An antibody Fv against a YjcQ family protein

Let's begin with a histidine. It sits in a helix of our target, a YjcQ family protein from Coriobacteriia, and both chains of our starting antibody reach for it. All the structures and effects you will meet here come from computation, with no experiment behind them.

The target, possibly a single domain of the protein, is: MASDDFEVLAFKILSYLYRCMKNGKKVDIAALRQLVGCNEAYFGAVARSLQSKGYVEGFAFDGFSGVVIDSPSLAAMSAPAITMDGAIYVGENSRMHKAADFAGHAFDVALSAAVQAAASRI

Our starting Fv is: VH: EVQLVESGGALVQPGRSLRLSCAASGFTGDFYRMHWVRQAPGKGLEWVSGISVFYGSTGYADSVKGRFTISRDNAKNSLYLQVNSLRAEDTALYYCVKLEYYVSEETNEIVHEVYWGQGTLVTVSS VL: DIVMTQFPLSLPVTPGEPASISCRSSQSLLADAGFNLLDWYLQKPGQSPQLLIYLASNRASGVPDRFSGSGSGTDFTLKISRVEAEDVGVYYCMQLLGPPTFGQGTRLEIK

In silico complex, binder last:
Amino acid sequence: MASDDFEVLAFKILSYLYRCMKNGKKVDIAALRQLVGCNEAYFGAVARSLQSKGYVEGFAFDGFSGVVIDSPSLAAMSAPAITMDGAIYVGENSRMHKAADFAGHAFDVALSAAVQAAASRI
Amino acid sequence: EVQLVESGGALVQPGRSLRLSCAASGFTGDFYRMHWVRQAPGKGLEWVSGISVFYGSTGYADSVKGRFTISRDNAKNSLYLQVNSLRAEDTALYYCVKLEYYVSEETNEIVHEVYWGQGTLVTVSS
Amino acid sequence: DIVMTQFPLSLPVTPGEPASISCRSSQSLLADAGFNLLDWYLQKPGQSPQLLIYLASNRASGVPDRFSGSGSGTDFTLKISRVEAEDVGVYYCMQLLGPPTFGQGTRLEIK
């Protein structure tokens, strides 16, 4: 399993969205991209795939480049979030289990730092 | 408060099996890992096995792969280590360890919590 | 496997004096997010280990200010500014970048 495999990136995206939801945090797209550590086009492709499967919602994509739109004005209209199906998937799927093992304690710490830095919801 | 209580250690002959248990109470986080760490008499600490509680992923030290199996009962908040084909070198005090990083809702600080039980003794002797 | 090497293995100290323990890893513990995945533990006589320092330099809750951790990459140091009698025990570094491994331990004694 490699650090840029689809399952690893999906695991990281779902985990961040889950933790932000649990901690009452606003999702920060730039922080999420940094946490995931892949190029913008691939990040967009993975996020779009998760959204098309109903595991996440609220991502907006540029029609030309396919990258995730991170605009203050668009963020006010919708915000990325994990769905119930996504939370079940990240917690129960065998590929997600393998991705979690691969990501290890290094990701546990990085995830906690990213969630800490995110702004609280009111 | 988190408390970890190990049990199941015994004096056994080589080749036998035991099941070690760790009852956890005071659960406080969403993402945490549980570990078995052992300490032979007069020796240092050696990690044996770990499990991610939320995700269910498992890991083993090379010295125990194929002989030991870690598992967890989420409903009972209990951790298990099935130890098979025991050898003299497995003689040790076996600690249950909870390790977690999370963000406190109250303080917005990253919290690192590590809890150790008192251990359960496994002695393998002919 | 990431090998952790501590020195000294035995450290006799006069009360009130400083102490320093070194830990070296066989590979860098600095993860991509900028964190060093290195903890320090103290095992007092007859007790289970307790966390002193996490992520190389952060004091755990309840740990006195006289304990400090430093270092990055492969070289790490635990310092005690003024040793007290209650600091007696065995100190371990542990890495969490891969499957966890511990240093051999440093036995701190009052001379």
């Amino acid at each position: 399993m490699a650090s840029d495999d689809f399952e690893v990136l999906a695991f990281k995206i779902l985990s961040y969205l889950y933790r932000c939801m649990k901690n009452g945090k606003k999702v920060d797209i730039a922080a999420l991209r940094q946490l995931v550590g892949c190029n913008e086009a691939y990040f967009g492709a993975v996020a779009r795939s998760l959204q098309s499967k109903g595991y996440v919602e609220g991502f907006a994509f540029d029609g030309f480049s396919g990258v995730v739109i991170d605009s203050p004005s668009l963020a006010a209209m919708s915000a990325p979030a994990i769905t119930m199906d996504g939370a079940i998937y990240v917690g129960e799927n065998s590929r997600m289990h393998k991705a979690a093992d691969f990501a290890g304690h290094a990701f546990d710490v990085a995830l906690s730092a990213a969630v800490q830095a995110a702004a609280s919801r009111i | 408060e988190v408390q970890l209580v190990e049990s199941g250690g015994a004096l056994v002959q080589p080749g036998r099996s035991l099941r070690l248990s760790c009852a956890a109470s005071g659960f406080t986080g969403d993402f945490y890992r549980m570990h078995w760490v052992r300490q032979a008499p007069g020796k240092g600490l050696e990690w044996v096995s770990g499990i991610s509680v939320f995700y269910g992923s498992t890991g083993y030290a090379d010295s125990v792969k194929g002989r030991f199996t870690i598992s967890r009962d989420n409903a009972k908040n209990s951790l298990y280590l099935q130890v098979n084909s025991l050898r003299a070198e497995d003689t040790a005090l076996y600690y249950c360890v909870k390790l977690e990083y999370y963000v406190s809702e109250e303080t917005n600080e990253i919290v690192h919590e590590v809890y150790w039980g008192q251990g359960t003794l496994v002695t393998v002797s002919s | 496997d990431i090998v952790m090497t501590q020195f000294p293995l035995s450290l006799p100290v006069t009360p009130g004096e400083p102490a320093s323990i070194s830990c070296r890893s066989s590979q860098s513990l600095l993860a991509d997010a900028g964190f060093n995945l290195l903890d320090w533990y103290l095992q007092k006589p007859g007790q289970s280990p307790q966390l002193l320092i996490y992520l190389a330099s952060n004091r755990a809750s309840g740990v006195p200010d006289r304990f400090s951790g430093s270092g990055s990459g492969t070289d790490f140091t635990l310092k005690i500014s003024r040793v007290e009698a209650e600091d007696v025990g065995v100190y371990y570094c542990m890495q969490l970048l891969g499957p966890p491994t511990f240093g051999q331990g440093t036995r701190l004694e009052i001379k």

Numbering simply runs along each chain. That histidine is target H105, and its helix continues through D108, V109, S112 and Q116, facing heavy-chain CDR-H3 and the light chain. The heavy chain also covers a second patch around target Y18, R19 and K22. Each candidate is built on the current lead and compared with it.

If we introduce heavy-chain F54M and I110W, what we will see is looser predicted binding. The phenylalanine packs against target Y18, V90 and G91, and the isoleucine against S112, A113 and Q116. The variant cannot be placed with confidence. Tryptophan may be too bulky against that helix, but we cannot separate the swaps.

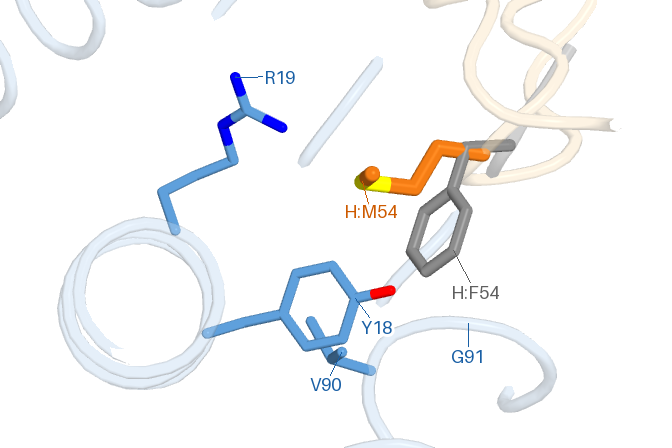
Heavy-chain F54M near target Y18, R19, V90 and G91, with the old side chain gray, the new one orange and target residues blue. Only one of the repeated predictions is pictured each time, with dashes for its possible hydrogen bonds; the text follows the consensus of the predictions, so the two can differ.

What heavy-chain S57G with E105P does, basically, is boost predicted binding. The serine rests on target H97 and D101, which glycine only grazes. Position 105 skims target K22 and N23 as glutamate, and just N23 as proline. The gains come elsewhere: heavy-chain R33 hydrogen-bonds to the backbone of target A100, heavy-chain L99 meets target H105, and heavy-chain Y101 meets target D108. Perhaps glycine's freedom or proline's stiffness helps the loops settle. We carry both forward.

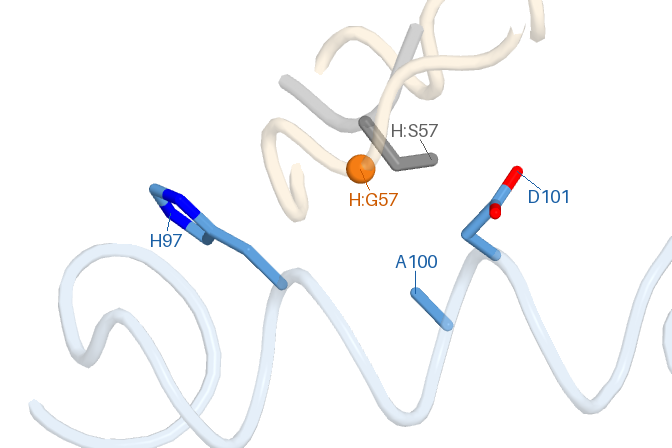
Heavy-chain S57G beside target H97, A100 and D101.

Here is the call for light-chain F35I with L55Y: predicted binding is sharply down. Both original residues cover target V109, and the phenylalanine also reaches A113. No reliable pose emerges for the variant. Shrinking one side chain and enlarging the other may spoil the fit around that valine.

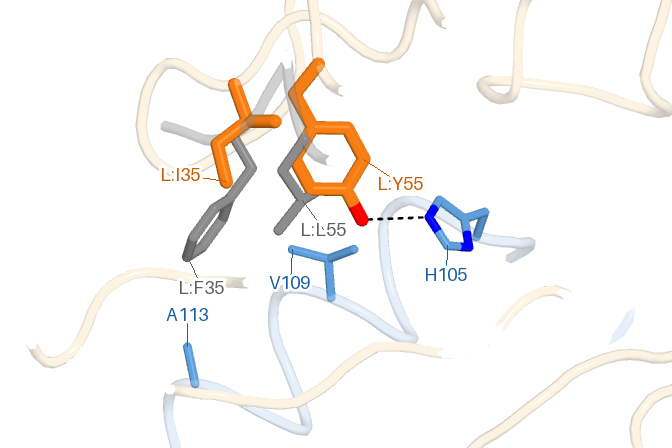
Light-chain F35I and L55Y with target H105, V109 and A113.

The sequence containing heavy-chain D30S and Y101L, plus light-chain A31V, is predicted to bind far more loosely. In the current lead, the aspartate makes a salt bridge to target K22, the tyrosine lies on D108 and V109 with a backbone hydrogen bond to S112, and the alanine brushes A106. Serine cannot supply that charge pair, but with three swaps and an uncertain pose, the cause stays open.

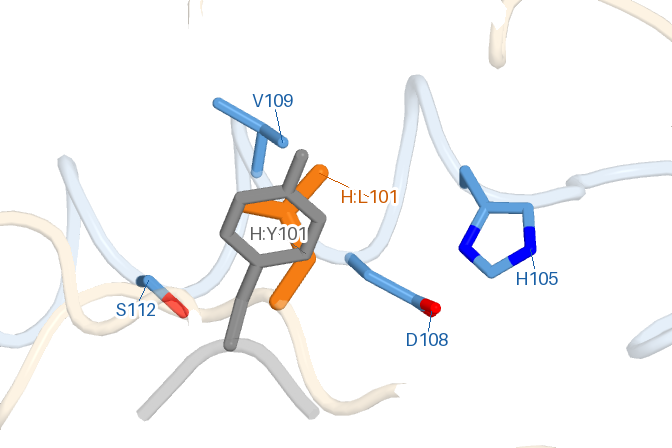
Heavy-chain Y101L, laid onto the earlier design's pose, with target H105, D108, V109 and S112.

Introduce heavy-chain Y101M and what you get is no real shift in predicted binding. Methionine gives up target D108 but keeps the V109 packing and the backbone hydrogen bond to S112. So the ring seems dispensable when a long, nonpolar side chain stands in. We stay with tyrosine.

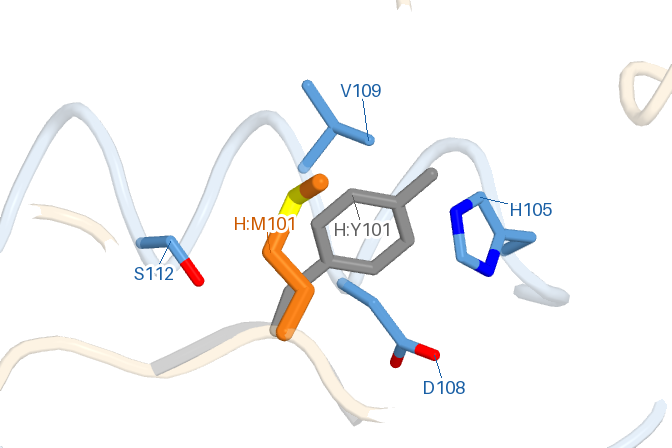
Heavy-chain Y101M with target H105, D108, V109 and S112.

It would seem that heavy-chain Y55W with Y101W leaves predicted affinity about where it was. At 55, tryptophan keeps tyrosine's contacts with target F11, V90, H97 and A100, while the hydrogen bond to S15 becomes simple packing. At 101, it still covers D108 and V109, and a backbone hydrogen bond to R19 replaces the one to S112. Both places appear to have room for a larger ring, but we keep neither swap.

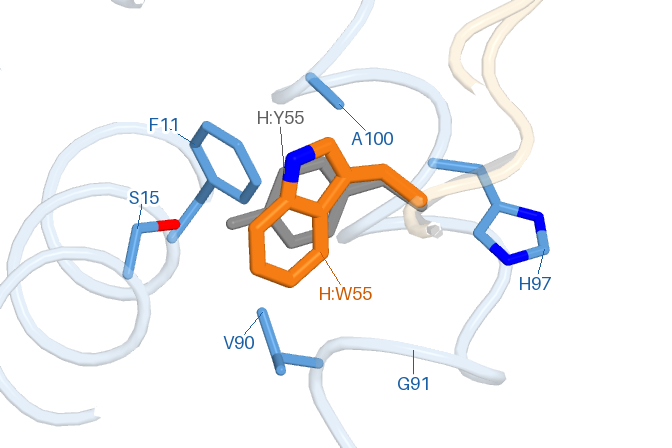
Heavy-chain Y55W among target F11, S15, V90, G91, H97 and A100.

If we introduce heavy-chain Y101R, what we will see is far looser predicted binding. You might expect arginine to pair with target D108, which the tyrosine touches, yet no dependable pose appears. This position also covers target V109, and heavy-chain R33 already pairs with D108, so another positive charge is plausibly unwelcome.

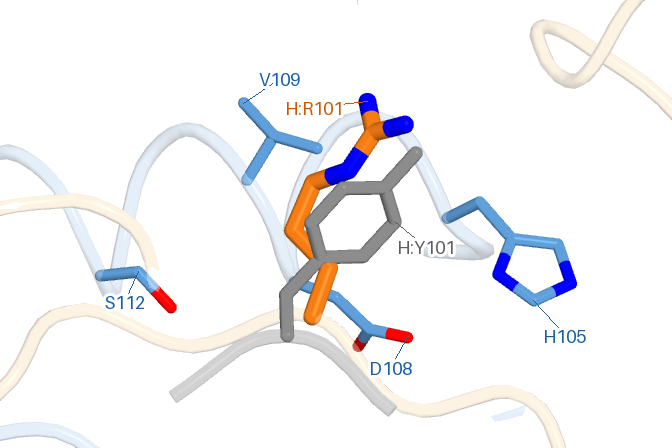
Heavy-chain Y101R, laid onto the earlier design's pose, with target H105, D108, V109 and S112.

What heavy-chain F54Y with Y101H does, basically, is greatly reduce predicted binding. One swap adds a hydroxyl to the ring against target Y18, V90 and G91. The other puts a smaller, more polar ring where tyrosine covers V109. Either could suit its nonpolar neighbours poorly, though the pose is too uncertain to tell.

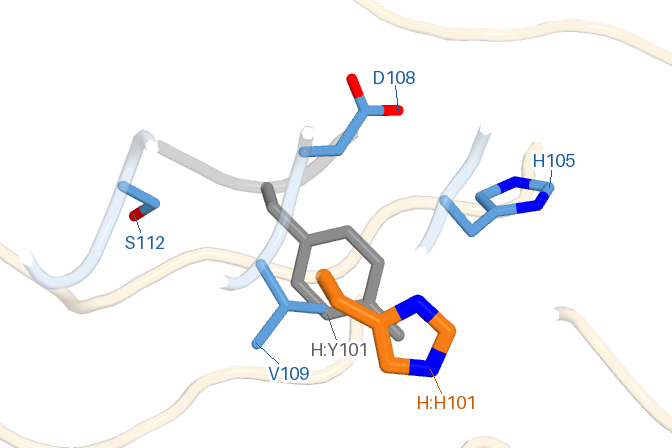
Heavy-chain Y101H with target H105, D108, V109 and S112.

Here is the call for heavy-chain G56I, T58V and N108D: predicted binding is essentially flat. Position 56 loses its faint touch on target H97, and 58 still just skims target D101. At 108, aspartate turns the hydrogen bond with target K25 into a salt bridge, but keeps only part of asparagine's hold on Q116. Heavy-chain F54 also leaves target Y18. Gains and losses may cancel, and the current lead stands.

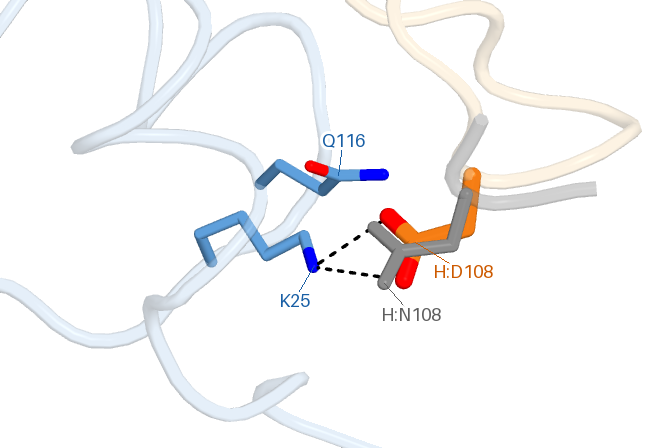
Heavy-chain N108D with target K25 and Q116.

The sequence containing heavy-chain G56Y and Y101R is expected to bind much more loosely. The glycine only grazes target H97, the original tyrosine covers D108 and V109, and the variant has no trustworthy pose. Arginine did this on its own, so all we learn about tyrosine at 56 is that it offers no rescue.

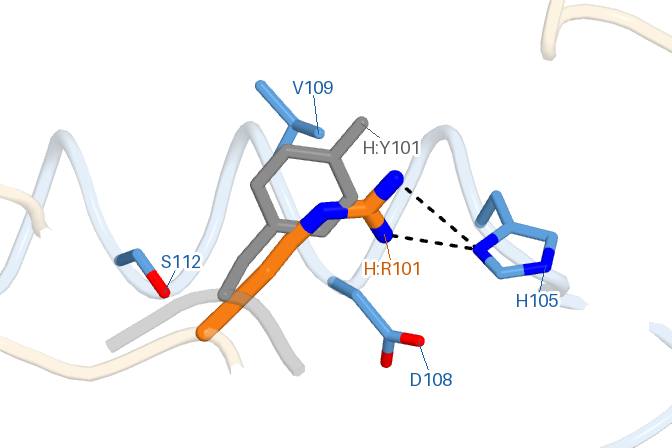
Heavy-chain Y101R with target H105, D108, V109 and S112.

Introduce heavy-chain S104N with light-chain L55F and what you get is a decline in predicted binding. Asparagine loses serine's slight contact with target N23, while phenylalanine sits on V109 as leucine does. Around them, heavy-chain Y101 loses its backbone hydrogen bond to target S112, and light-chain F35 and L37 lose A113 and H105 respectively. The larger ring may be nudging its neighbours, though the asparagine could equally be responsible.

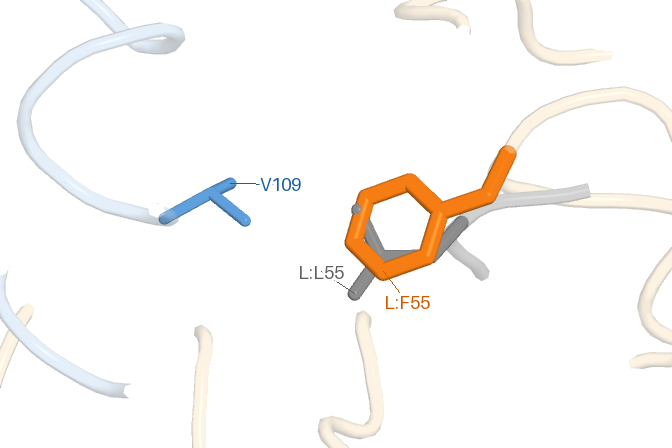
Light-chain L55F beside target V109.

It would seem that heavy-chain R33Y and P105E, with light-chain L37I, leave predicted affinity lower. Tyrosine still touches target H105 and D108, but loses arginine's salt bridge to D108 and its hydrogen bonds to the A100 and G104 backbone. The restored glutamate skims K22 as well as N23, and isoleucine moves from H105 and A106 to V109. The missing charge pair is a reasonable suspect, although this candidate does not isolate it.

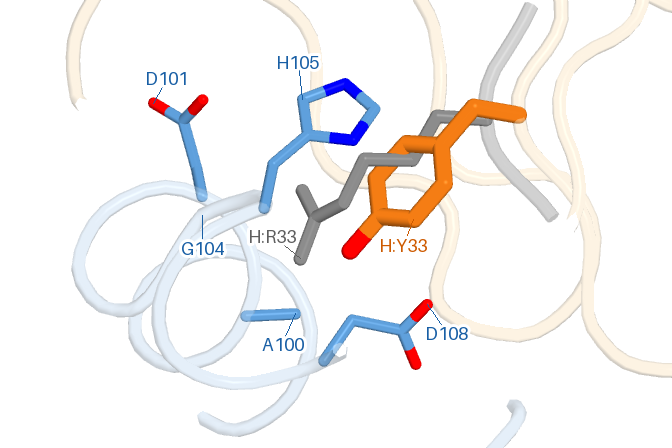
Heavy-chain R33Y with target A100, D101, G104, H105 and D108.

If we introduce heavy-chain F54L and L99Y, with light-chain N58I, what we will see is tighter predicted binding. Leucine at 54 gives up the ring's packing on target Y18, V90 and G91, retaining only a brush with G91. Tyrosine at 99 meets target H105 as leucine did, perhaps more broadly, and light-chain 58 has no lasting target contact either way. Heavy-chain P105 settles onto target N23, while heavy-chain Y101 leaves D108 and trades its hydrogen bond to S112 for packing. These contacts do not clearly explain the gain. All three swaps join the current lead.

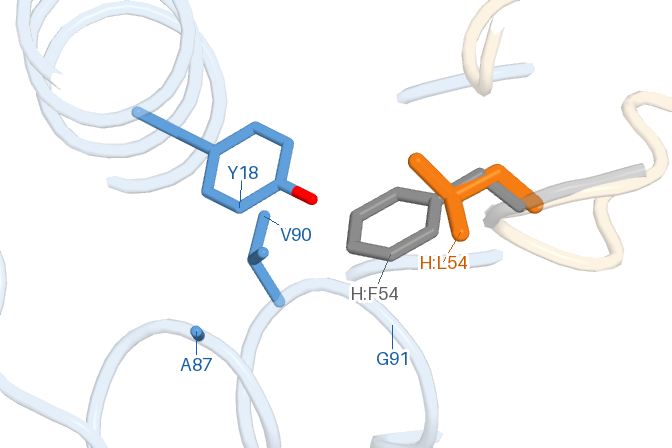
Heavy-chain F54L with target Y18, A87, V90 and G91.

What heavy-chain R33K does, basically, is boost predicted binding. Lysine keeps the salt bridge to target D108 and sheds arginine's contacts with A100, G104 and H105. Heavy-chain Y101 and light-chain L37 now pack on H105, and the latter on V109 too, though heavy-chain H35 loses a hydrogen bond to H105 and CDR-H3 loses some packing farther along the helix. A slimmer positive charge may let those neighbours close in. We keep the lysine.

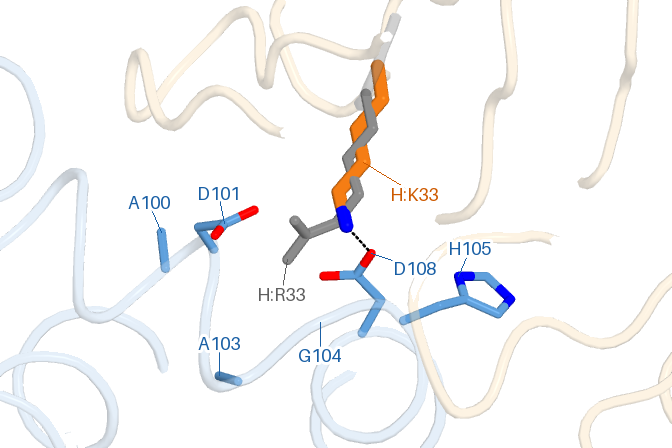
Heavy-chain R33K with target A100, D101, A103, G104, H105 and D108.

Here is the call for heavy-chain S104D: predicted binding is far down. Serine and aspartate both just graze target N23, so the local contact explains little. Elsewhere, CDR-H3 regains packing on target S112 and V115, but heavy-chain F31 loses K22, and heavy-chain L54, which rests on Y18 in the current lead, comes away. The swap may reshape the loop and tilt the antibody off that patch.

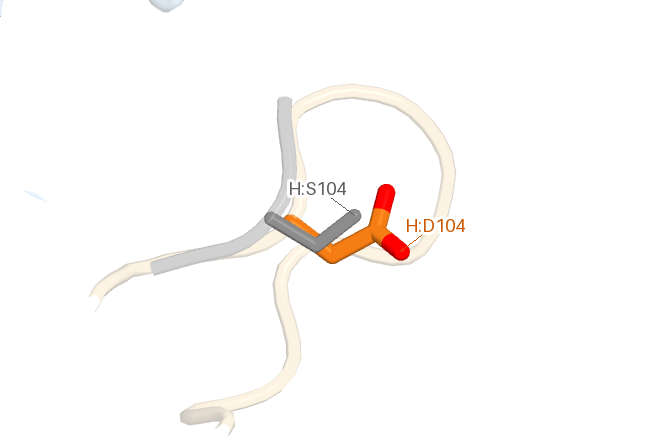
Heavy-chain S104D, with no target residue close enough to be drawn.

The sequence containing heavy-chain F31I is predicted to bind far more loosely. Phenylalanine spreads across target Y18, R19 and K22, whereas isoleucine holds no steady contact. Heavy-chain D30 loses both its hydrogen bond to Y18 and its salt bridge to K22, and heavy-chain L54 loses Y18 too. Extra CDR-H3 packing does not compensate. The flat ring seems to anchor this whole patch.

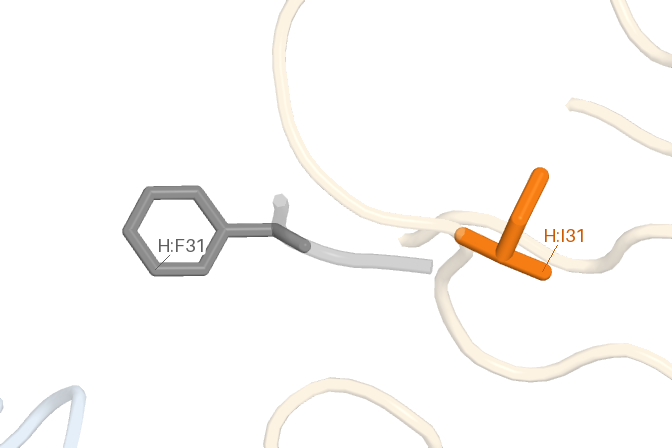
Heavy-chain F31I, with the old binder laid onto the new pose and no target residue close enough to be drawn.

Introduce heavy-chain L54G and what you get is a decline in predicted binding. Leucine packs on target Y18, while glycine merely skims G91. Heavy-chain F31 also loses target K22, and light-chain L37 loses V109. Some nonpolar bulk appears useful here, so leucine stays.

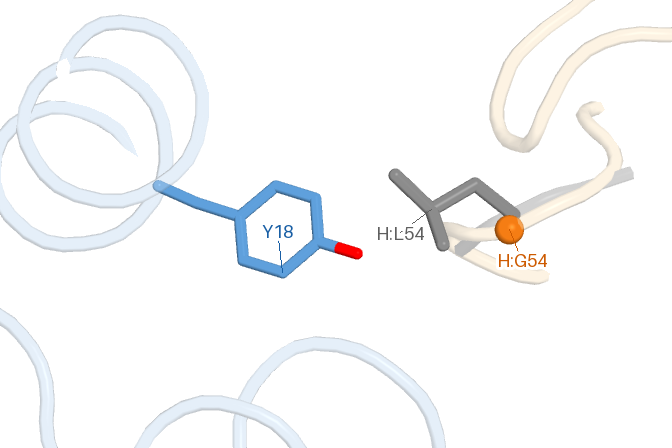
Heavy-chain L54G beside target Y18.

Our best design therefore carries heavy-chain R33K, F54L, S57G, L99Y and E105P, with light-chain N58I. Its modelled interface is confident, and it is predicted to bind far better than the start.

Its sequence is: VH: EVQLVESGGALVQPGRSLRLSCAASGFTGDFYKMHWVRQAPGKGLEWVSGISVLYGGTGYADSVKGRFTISRDNAKNSLYLQVNSLRAEDTALYYCVKYEYYVSPETNEIVHEVYWGQGTLVTVSS VL: DIVMTQFPLSLPVTPGEPASISCRSSQSLLADAGFNLLDWYLQKPGQSPQLLIYLASIRASGVPDRFSGSGSGTDFTLKISRVEAEDVGVYYCMQLLGPPTFGQGTRLEIK

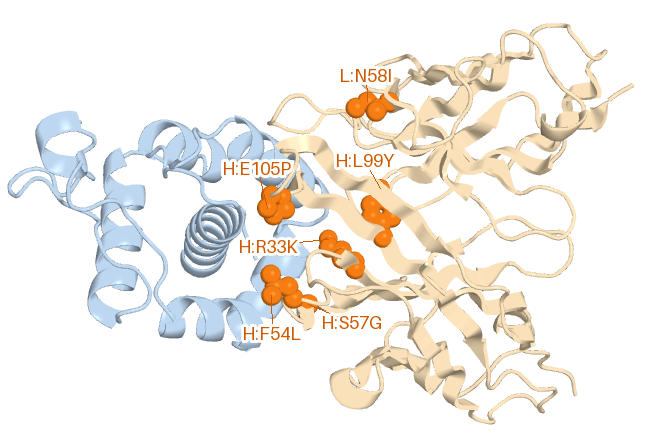
The whole final complex, with the target pale blue, the binder pale orange and side chains that differ from the start as orange spheres.

So what does this target want? Around target Y18, R19 and K22, the predictions favor an aromatic ring at heavy-chain 31, supported by aspartate at 30 and leucine at 54. Opposite target D108, they favor a positive charge at heavy-chain 33, with lysine ahead of arginine. Target H105 and V109 call for largely nonpolar cover, supplied by heavy-chain Y99 and Y101 and light-chain F35, L37, L55 and L96, and methionine also serves at heavy-chain 101. A large aromatic at heavy-chain 55 lies against target F11, V90 and A100, while heavy-chain V103 and N108 hold the region of target N23, K25 and Q116.

The clearest things to avoid, by prediction, are heavy-chain arginine at 101, aspartate at 104, isoleucine at 31 and glycine at 54. Larger rings at light-chain 55 also deserve caution, though we see them only alongside other swaps.